# Antibody Fv mutations against an alkyl sulfatase dimerisation domain-containing protein

The target was a bacterial alkyl sulfatase dimerisation domain-containing protein, possibly a single domain of it: MATELANLSGGAENLMIRALELIESGDIRMACHLADFAGWAAPEDPQIHANRATIYERRRKSELSLMSKGIFKGAARESQAIADKK

The starting Fv, numbered sequentially along each chain: VH: EVQLQQSGPGLVKPSQTLSLTCAISGDSITNRTSDWNWIRQSPSRGLEWLGRTLYDGDWINDYAVSVKSRITINPDTSKNQFSLQLNSVTPEDTAVYYCAREKLIFSSGLLSYTLDVWGQGTMVTVSS VL: QAVVTQPASVSGSPGQSITISCTGTSSDVRLMLQLSWYQQHPGKAPKLIIYEASNRPSGISYRFSGSKSGNTASLTISGLQAEDEANYYCSSNVNTVSFGGGTKVTVL

Here is the predicted structure of the unmutated complex.
């Protein structure tokens, strides 16, 4: 399945080129999907798996940042509401 | 051609805030494949990465553990600049400070980040 | 603890080749795959000379070559010239940016 998708897409290297384009345009989630397909199509290639790790680390940073900001924002709103009561 | 131009004072008193600015030309601070870094260099510590800011729909900051409690890196999209603030400085913070672009590239089958453009450096002395 | 290590100094005579090693302190394969080398002359900013272990950016002399084997990357300067006298740093960007301690190259 992943091998057939890689063949249709012109190989695992072409999937990585497209993943970079997706990162450039702001679609990190789709870039991760293409990295997954590349990894499945070339399961023993250390470069492909290093690339996948690079893309997922960028996604991880983005998701941790959004979670952290959301948690602090919620806590600030709760405290502000308490303070406003007098 | 991408260039980074640094500005800011070279002398800061202990316990105050070190503040530097890096102006970008030839690239956009919101380019999703460009991460914006601060690095410092001293004889005792060598080259030391301090942190970076990057844009991916929102701003993501990533700070070195050694300075995480004191550092802030702020982007300014209207000026195409980013700044460094380091609070509560001591003489141990005396160093040459560099800003640098970290570029995500795909070459020879590898996707990697590389610090390809550096600012000119700013010597900052922390002293009474 | 340093993520990558390199010798403090290396010297050579004009026209010779010298090699600087950079060794990772972990077995993460990405350390050497994503290994960069920087040249720094006194009073100047570091300059990228090798990325991805062996690639030269545009404008960098072919006298500079990089390689990797196992957990060690190597920078080779062939045809050593006086202007090659500088500090050289290896660096890897696996999660965070790490620099080696630097190697002073002396041209005898």
């Amino acid at each position: 399945m992943a091998t057939e998708l890689a063949n249709l897409s012109g190989g695992a290297e072409n999937l990585m080129i497209r993943a970079l384009e997706l990162i450039e345009s702001g679609d990190i989630r789709m870039a991760c999907h293409l990295a997954d397909f590349a990894g499945w199509a070339a399961p023993e290639d250390p470069q492909i798996h290093a690339n996948r790790a690079t893309i997922y680390e960028r996604r991880r940073k983005s998701e941790l940042s959004l979670m952290s900001k959301g948690i602090f924002k919620g806590a600030a709103r709760e405290s502000q509401a308490i303070a406003d009561k007098k | 051609e991408v260039q980074l131009q640094q500005s800011g004072p070279g002398l800061v008193k202990p316990s105050q805030t070190l503040s530097l600015t890096c102006a970008i030309s030839g690239d956009s601070i919101t380019n999703r494949t460009s991460d914006w870094n601060w690095i410092r260099q001293s004889p005792s510590r060598g080259l030391e990465w301090l942190g970076r800011t990057l844009y991916d729909g929102d701003w993501i900051n990533d700070y070195a553990v050694s300075v995480k409690s004191r550092i802030t890196i702020n982007p300014d999209t209207s000026k195409n600049q980013f700044s460094l603030q380091l609070n509560s400085v001591t003489p141990e913070d005396t160093a040459v400070y560099y800003c640098a672009r970290e570029k995500l590239i795909f070459s020879s089958g590898l996707l990697s980040y590389t610090l390809d453009v550096w600012g000119q450096g700013t010597m900052v002395t922390v002293s009474s | 603890q340093a993520v990558v290590t390199q010798p403090a100094s290396v010297s050579g005579s004009p026209g010779q080749s010298i090699t600087i090693s950079c060794t990772g302190t972990s077995s993460d394969v990405r350390l050497m795959l994503q290994l960069s080398w920087y040249q720094q002359h006194p009073g100047k900013a570091p300059k990228l000379i090798i990325y991805e272990a062996s690639n030269r950016p545009s404008g960098i002399s072919y006298r500079f070559s990089g390689s990797k084997s196992g957990n060690t990357a190597s920078l080779t300067i062939s045809g050593l010239q006086a202007e090659d006298e500088a500090n050289y740093y290896c660096s890897s960007n696996v999660n965070t940016v790490s620099f080696g301690g630097g190697t002073k190259v002396t041209v005898l």

All structures and binding effects described here were computed, not measured.

## CDR-H2, CDR-H3 and the edge of CDR-L1

Trial 1, VH D58R/F106L, was favored by the calculation over the starting design and became the incumbent, the best design so far. In CDR-H2, VH D58 had formed a salt bridge with target K69. Arginine instead hydrogen-bonded to the backbone of target K61 and S62 and rested against L64. In CDR-H3, the smaller leucine kept the phenylalanine's contacts with target M16 and I17 but left E13, perhaps a tidier fit to that hydrophobic patch. Neither mutation could be credited alone.

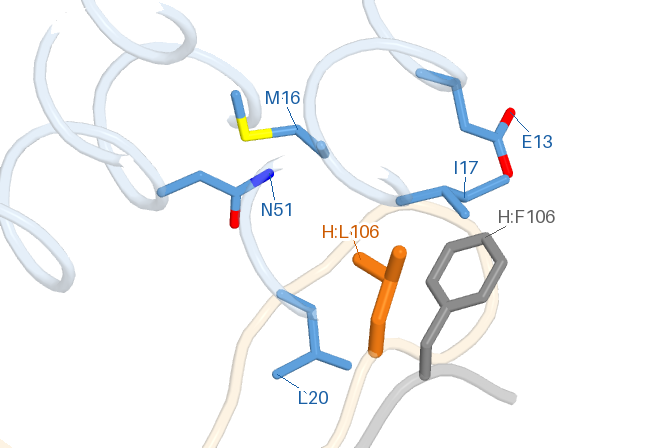
VH F106L near target E13, M16 and I17, with the old side chain gray, the new one orange and target residues blue. In every panel, a dashed line is a polar contact in that particular model; the text goes by what most predictions agree on, which may be fewer bonds.

In trial 2, VH L110Q with VL V29N left predicted affinity about the same, and the incumbent stayed. Glutamine lay against target Q47, as leucine had. In CDR-L1, asparagine lost valine's contact with target A83 but kept the backbone hydrogen bond to D84. Both sites apparently tolerated a polar side chain.

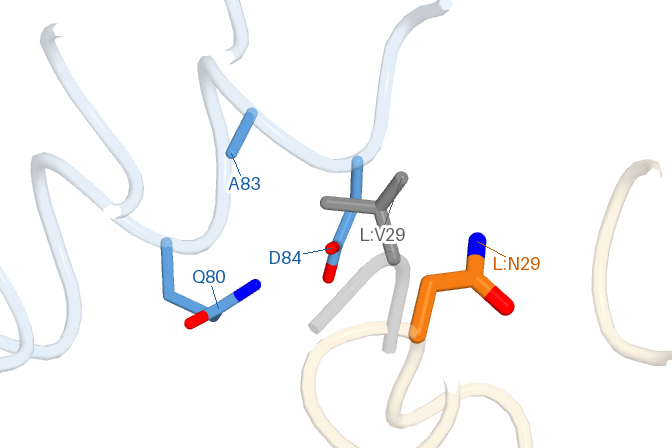
VL V29N beside target Q80, A83 and D84.

## CDR-H1, CDR-L1 and the middle of CDR-H3

The calculation disfavored trial 3, VH R32L/G109R, so it was dropped. Leucine in CDR-H1 retained contact with target E24 and a backbone hydrogen bond to target R58, but no longer reached G26. Arginine at VH 109 touched target E13 and formed a salt bridge with D45, while VH residues 108 to 110 lost their hold on target Q47. The new charge pair may have come at the expense of the loop's fit.

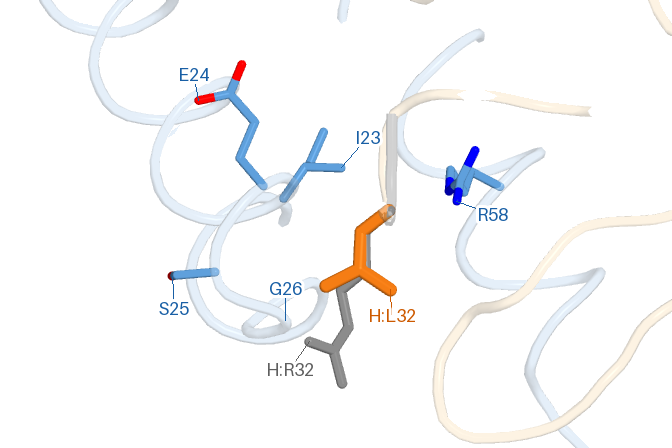
VH R32L with target E24, S25, G26 and R58.

Trial 4 combined VH T33L with VL R30Y and was expected to enhance affinity, making it the new incumbent. Threonine had touched only target E24, whereas leucine also covered L20 and I23, a plausible gain in hydrophobic burial. VL R30 had contacted target A50 and Q80 and formed a salt bridge with E57. Tyrosine hydrogen-bonded to E57 and lay along A76, R77 and Q80, its ring and hydroxyl seemingly suited to this partly polar helical surface. Either mutation, or both, could have supplied the gain.

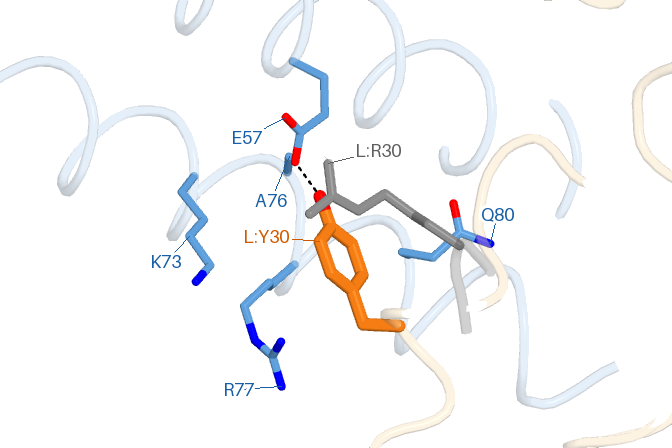
VL R30Y among target E57, A76, R77 and Q80, with the old binder laid onto the new pose.

VH R58F/G109K, in trial 5, was expected to reduce affinity and was discarded. Phenylalanine touched target L64 just as arginine had. Lysine kept glycine's backbone hydrogen bond to target N51 and added contacts with E13 and Q47. The contacts did not explain the decline, though a long cationic residue at VH 109 had now featured in another setback.

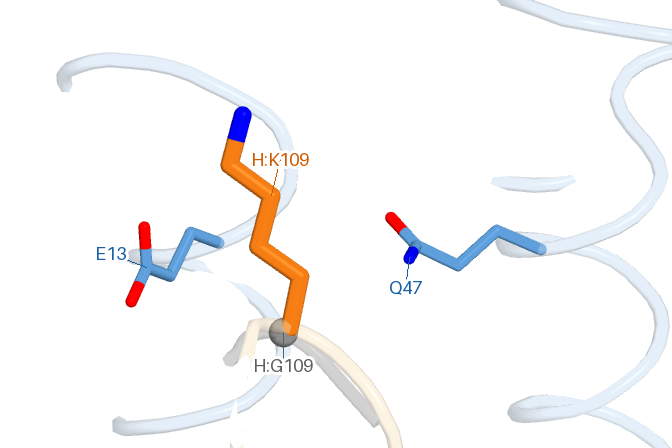
VH G109K next to target E13 and Q47.

Trial 6, VH L111Y with VL D28I, was strongly disfavored by the calculation and rejected. VH L111 had nestled among target L20, N51, T54 and I55, with a backbone hydrogen bond to N51. The pose shifted, leaving tyrosine over at target R58 and S62. VL I28 only grazed target N51, giving up aspartate's salt bridge with R77, and VL Y30 lost target E57 and A76. The large penalty probably reflected this rearrangement, but which mutation triggered it was unclear.

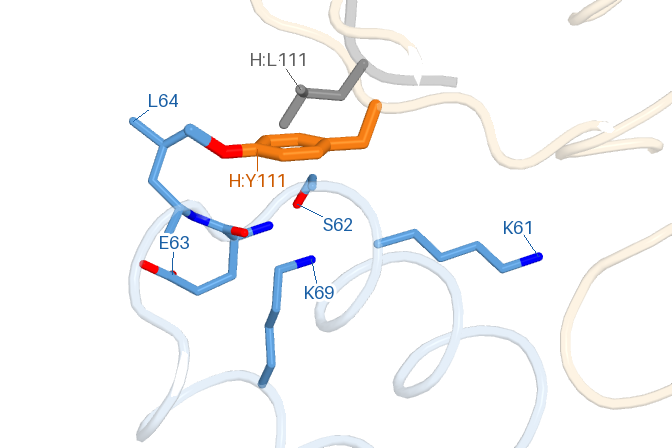
VH L111Y near target K61, S62 and L64, with the old binder laid onto the new pose.

## CDR-H2 and its neighbors in CDR-H3

With VH Y55F/I60M, trial 7 made no real difference to the calculation, and the incumbent was retained. Phenylalanine, like tyrosine, scarcely met target R58, so the hydroxyl presumably contributed little. Methionine reproduced isoleucine's contacts with target S62 and L64, one nonpolar side chain standing in for another.

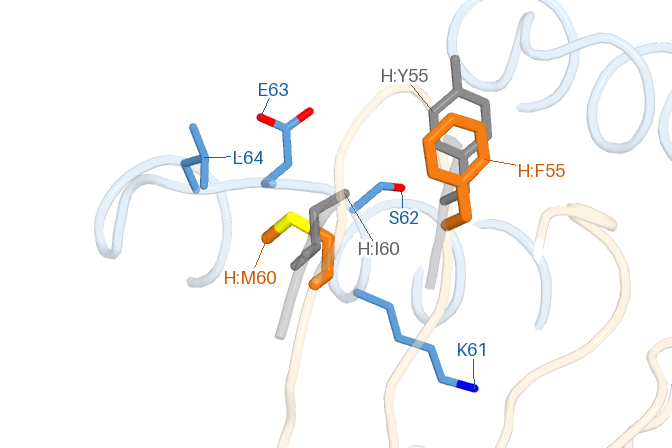
VH I60M and Y55F near target K61, S62 and L64.

For trial 8, VH L54A/G109Q, affinity was expected to fall, and the pair was set aside. VH L54 had leaned against target K61, whereas alanine made no lasting contact. VH D35 and R52 also lost that lysine, although VH I60 and D62 picked it up. Glutamine at VH 109 kept the backbone bond to target N51 and reached E13. Poorer packing around K61, another long polar residue in place of glycine, or both may have been responsible.

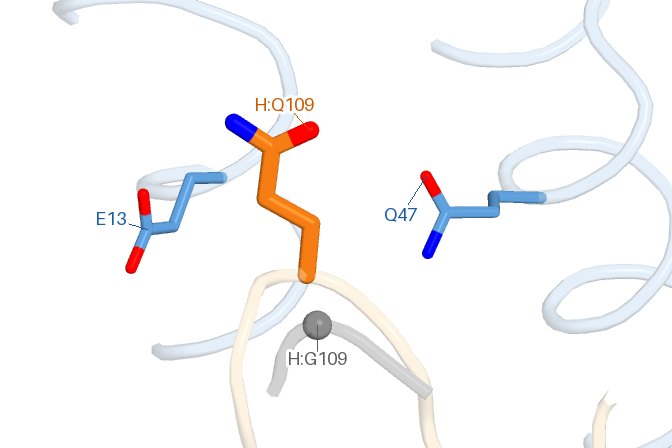
VH G109Q beside target E13 and Q47.

Trial 9 introduced VH R58V/S108T, which the calculation neither favored nor disfavored, so neither was kept. Valine gave up arginine's contact with target L64 and found no steady replacement. Threonine, like serine, only brushed target Q47. The L64 contact from VH 58 therefore seemed dispensable in this incumbent.

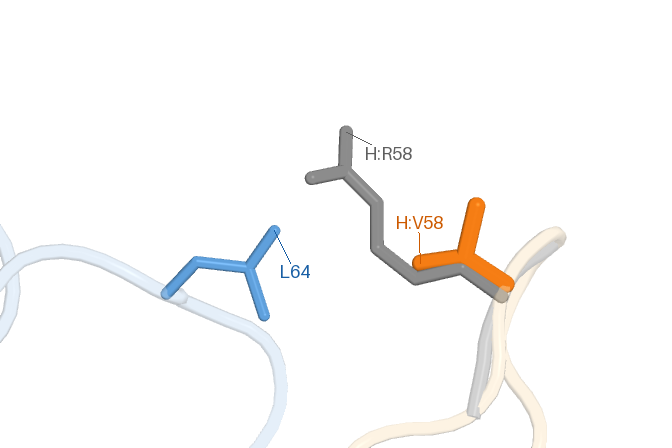
VH R58V near target L64.

VH Y55T/R58I left expected affinity essentially unchanged in trial 10 and was not adopted. Threonine remained as marginal to target R58 as tyrosine had been, and isoleucine took over the contact with target L64. Neither a ring at VH 55 nor a positive charge at VH 58 appeared necessary.

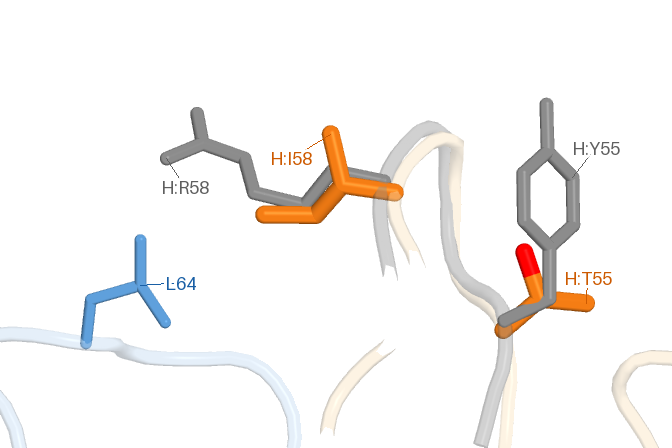
VH R58I and Y55T, with target L64.

## CDR-H3 and the light-chain contacts

In trial 11, VH G109R/Y113H was disfavored by the calculation and abandoned. Arginine kept the backbone bond to target N51 and this time formed a salt bridge with E13. Histidine left the tyrosine's place against target T54 and R58 for K61, and VH D56 lost its salt bridge with target R58. Those losses may have mattered, and again a new charge pair at VH 109 brought no net benefit.

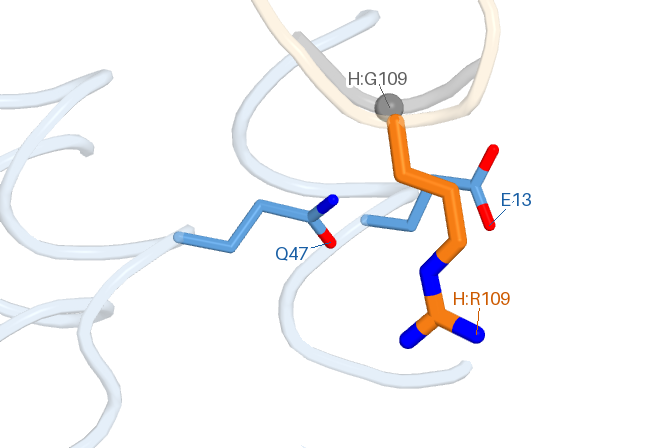
VH G109R with target E13 and Q47.

Trial 12 paired VH G109F with VL L33F, was expected to have little effect on affinity, and did not displace the incumbent. VH F109 touched target E13 and preserved the backbone bond to N51. VL F33 extended leucine's contact with target Q80 to A53 and E57, while VH L110 lost target Q47. Since a ring was tolerated at VH 109, bulk alone seemed an unlikely cause of the earlier setbacks there.

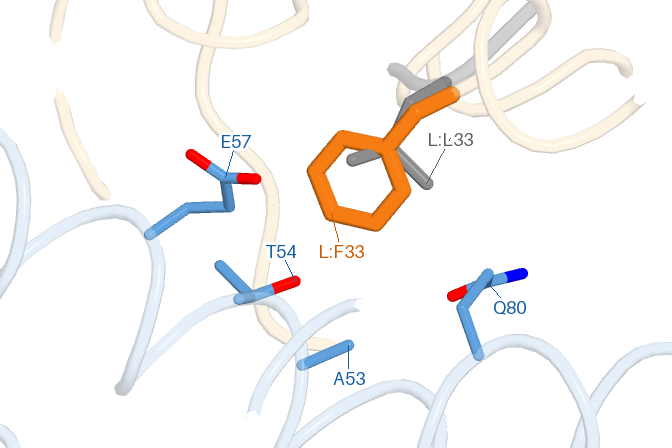
VL L33F among target A53, T54, E57 and Q80.

The calculation was indifferent to trial 13, VH L33I with VL N95F, and the incumbent held. Isoleucine kept target I23 and E24 but missed L20. In CDR-L3, phenylalanine added target K61 to asparagine's contact with R60. Elsewhere, VL D28 lost its salt bridge with target R77, and VL Y30 its hydrogen bond to E57. Gains and losses may have cancelled.

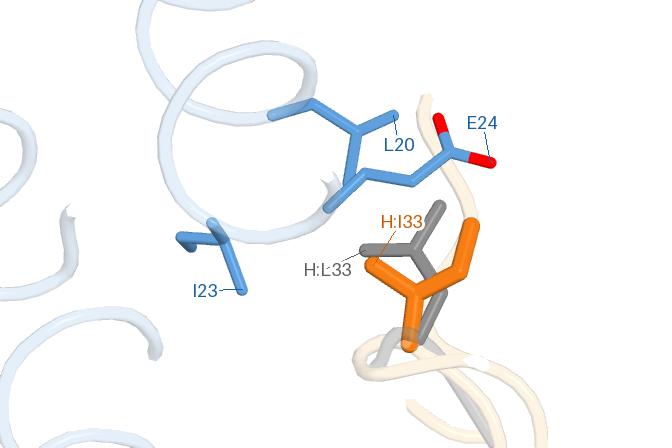
VH L33I against target L20, I23 and E24.

In trial 14, VH L110T/L111Y was predicted to bind about as well as the incumbent and was not carried forward. Threonine turned leucine's contact with target Q47 into a hydrogen bond. Tyrosine kept the leucine's contacts with target L20, N51, T54 and I55, added M16, and hydrogen-bonded to the backbone of M16 and L20. The site could thus accommodate tyrosine, so its size alone did not account for trial 6. VL D28I, or that particular combination, may have been the problem.

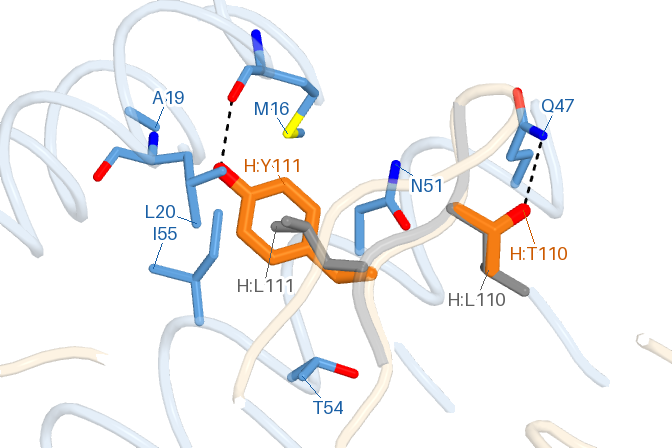
VH L111Y and L110T with target M16, L20, Q47, N51, T54 and I55.

## The heavy-chain loops and CDR-L1

VH R32K/L33W was expected to weaken binding in trial 15 and was rejected. Lysine hydrogen-bonded to the backbone of target G26 but lost arginine's contacts with E24 and S25. Tryptophan bonded to the backbone of target I23 and touched I23, G26 and R58, leaving L20 and E24. VH L104, L106 and L110 also lost target L20, I17 and Q47, respectively. The large indole may have loosened the hydrophobic packing, although the other variant lacking VH R32 had also been disfavored.

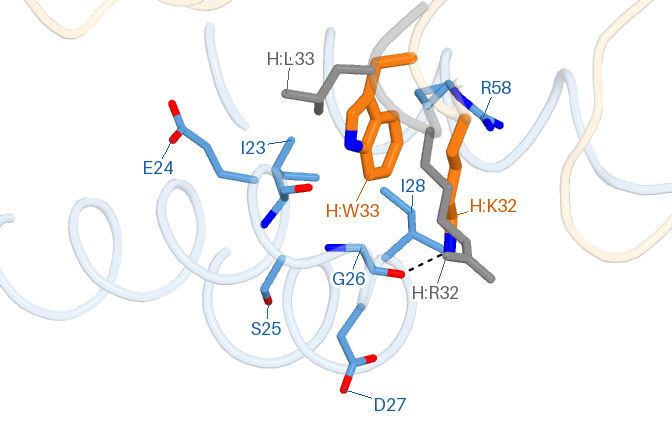
VH R32K and L33W around target I23, E24, G26 and R58.

Trial 16, VH D56E with VL L33F, came out level in the calculation and was not retained. Glutamate preserved aspartate's salt bridge with target R58 and still touched S62, though without the hydrogen bond. Keeping the negative charge may have sufficed. VL F33 again spread from target Q80 to A53 and E57, again with no net gain.

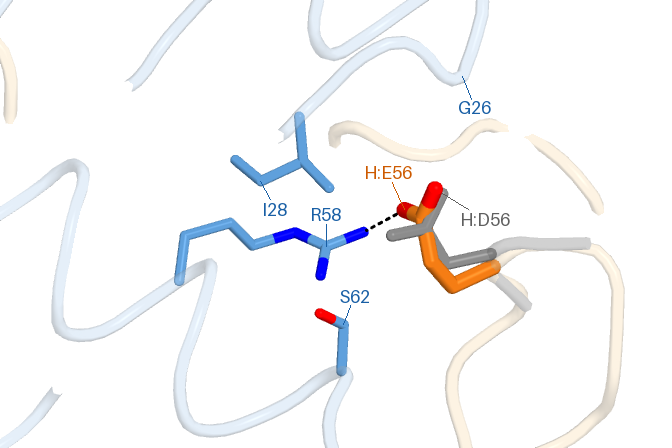
VH D56E near target R58 and S62.

For trial 17, VH L110M with VL D28F, no appreciable change in affinity was expected, and the incumbent remained. Methionine reached target A50 as well as Q47. Phenylalanine gave up aspartate's salt bridge with target R77 and hardly met D84, while VL N95 gained a hydrogen bond to target E57. Loss of the R77 bridge was therefore unlikely to explain trial 6 by itself.

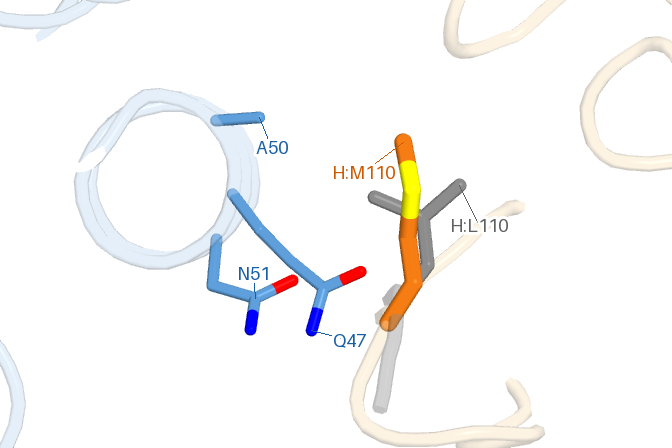
VH L110M beside target Q47, A50 and N51.

Trial 18 restored starting residues through VH L106F and VL Y30R, and the calculation disfavored it. Phenylalanine regained target E13 alongside M16 and I17. Arginine formed a salt bridge with target E57, hydrogen-bonded to Q80 and touched A50, but lost tyrosine's contacts with A76 and R77. The reversions were dropped. The result supported VH L106 and VL Y30 as a pair without separating their contributions.

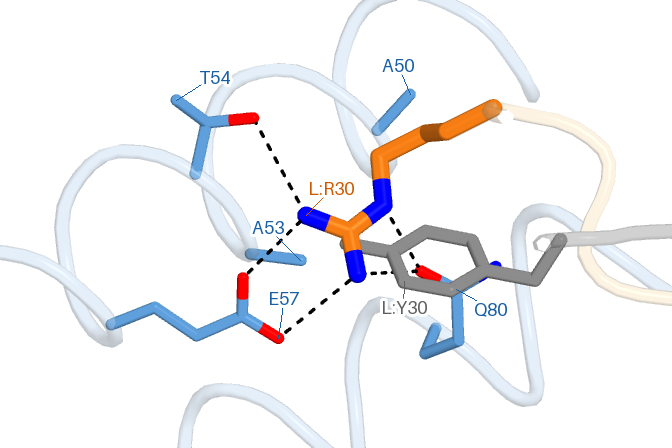
VL Y30R with target A50, E57 and Q80, with the old binder laid onto the new pose.

## The interface as a whole

The best design was the incumbent from trial 4, carrying VH T33L/D58R/F106L and VL R30Y. It was strongly favored over the start by the calculation, and its interface was predicted with confidence.

Its sequence was: VH: EVQLQQSGPGLVKPSQTLSLTCAISGDSITNRLSDWNWIRQSPSRGLEWLGRTLYDGRWINDYAVSVKSRITINPDTSKNQFSLQLNSVTPEDTAVYYCAREKLILSSGLLSYTLDVWGQGTMVTVSS VL: QAVVTQPASVSGSPGQSITISCTGTSSDVYLMLQLSWYQQHPGKAPKLIIYEASNRPSGISYRFSGSKSGNTASLTISGLQAEDEANYYCSSNVNTVSFGGGTKVTVL

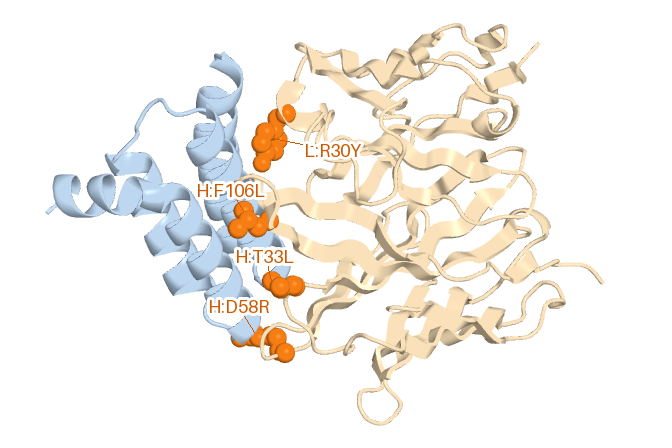
The final complex, with the target pale blue, the binder pale orange and side chains that differ from the start as orange spheres.

The predictions favored medium-sized aliphatic side chains over the target's hydrophobic helical patch. Leucines at VH 33, 104, 106 and 111 together covered target M16, I17, L20, I23 and I55. Isoleucine at VH 33 and tyrosine at VH 111 could be accommodated, but without net gain.

Around that patch, the favored design placed VL Y30 against target E57, A76, R77 and Q80, and VH R32 along target E24 to G26. Target R58 met an acidic residue at VH 56 and a tyrosine at VH 113. Target K61 was surrounded by VH L54 and the acidic VH D35 and E102, while the backbone at VH 109 and 111 bonded to target N51. VH 55, 58 and 110 accepted varied side chains.

With the caveat that every mutation was tried in a pair, the predictions argued against long polar or cationic residues at VH 109, tryptophan at VH 33, replacing VH R32, L54 or Y113, and combinations that displaced CDR-H3 from its site. Above all, they favored keeping the pose and its packing intact, since extra contacts or salt bridges did not reliably improve expected affinity.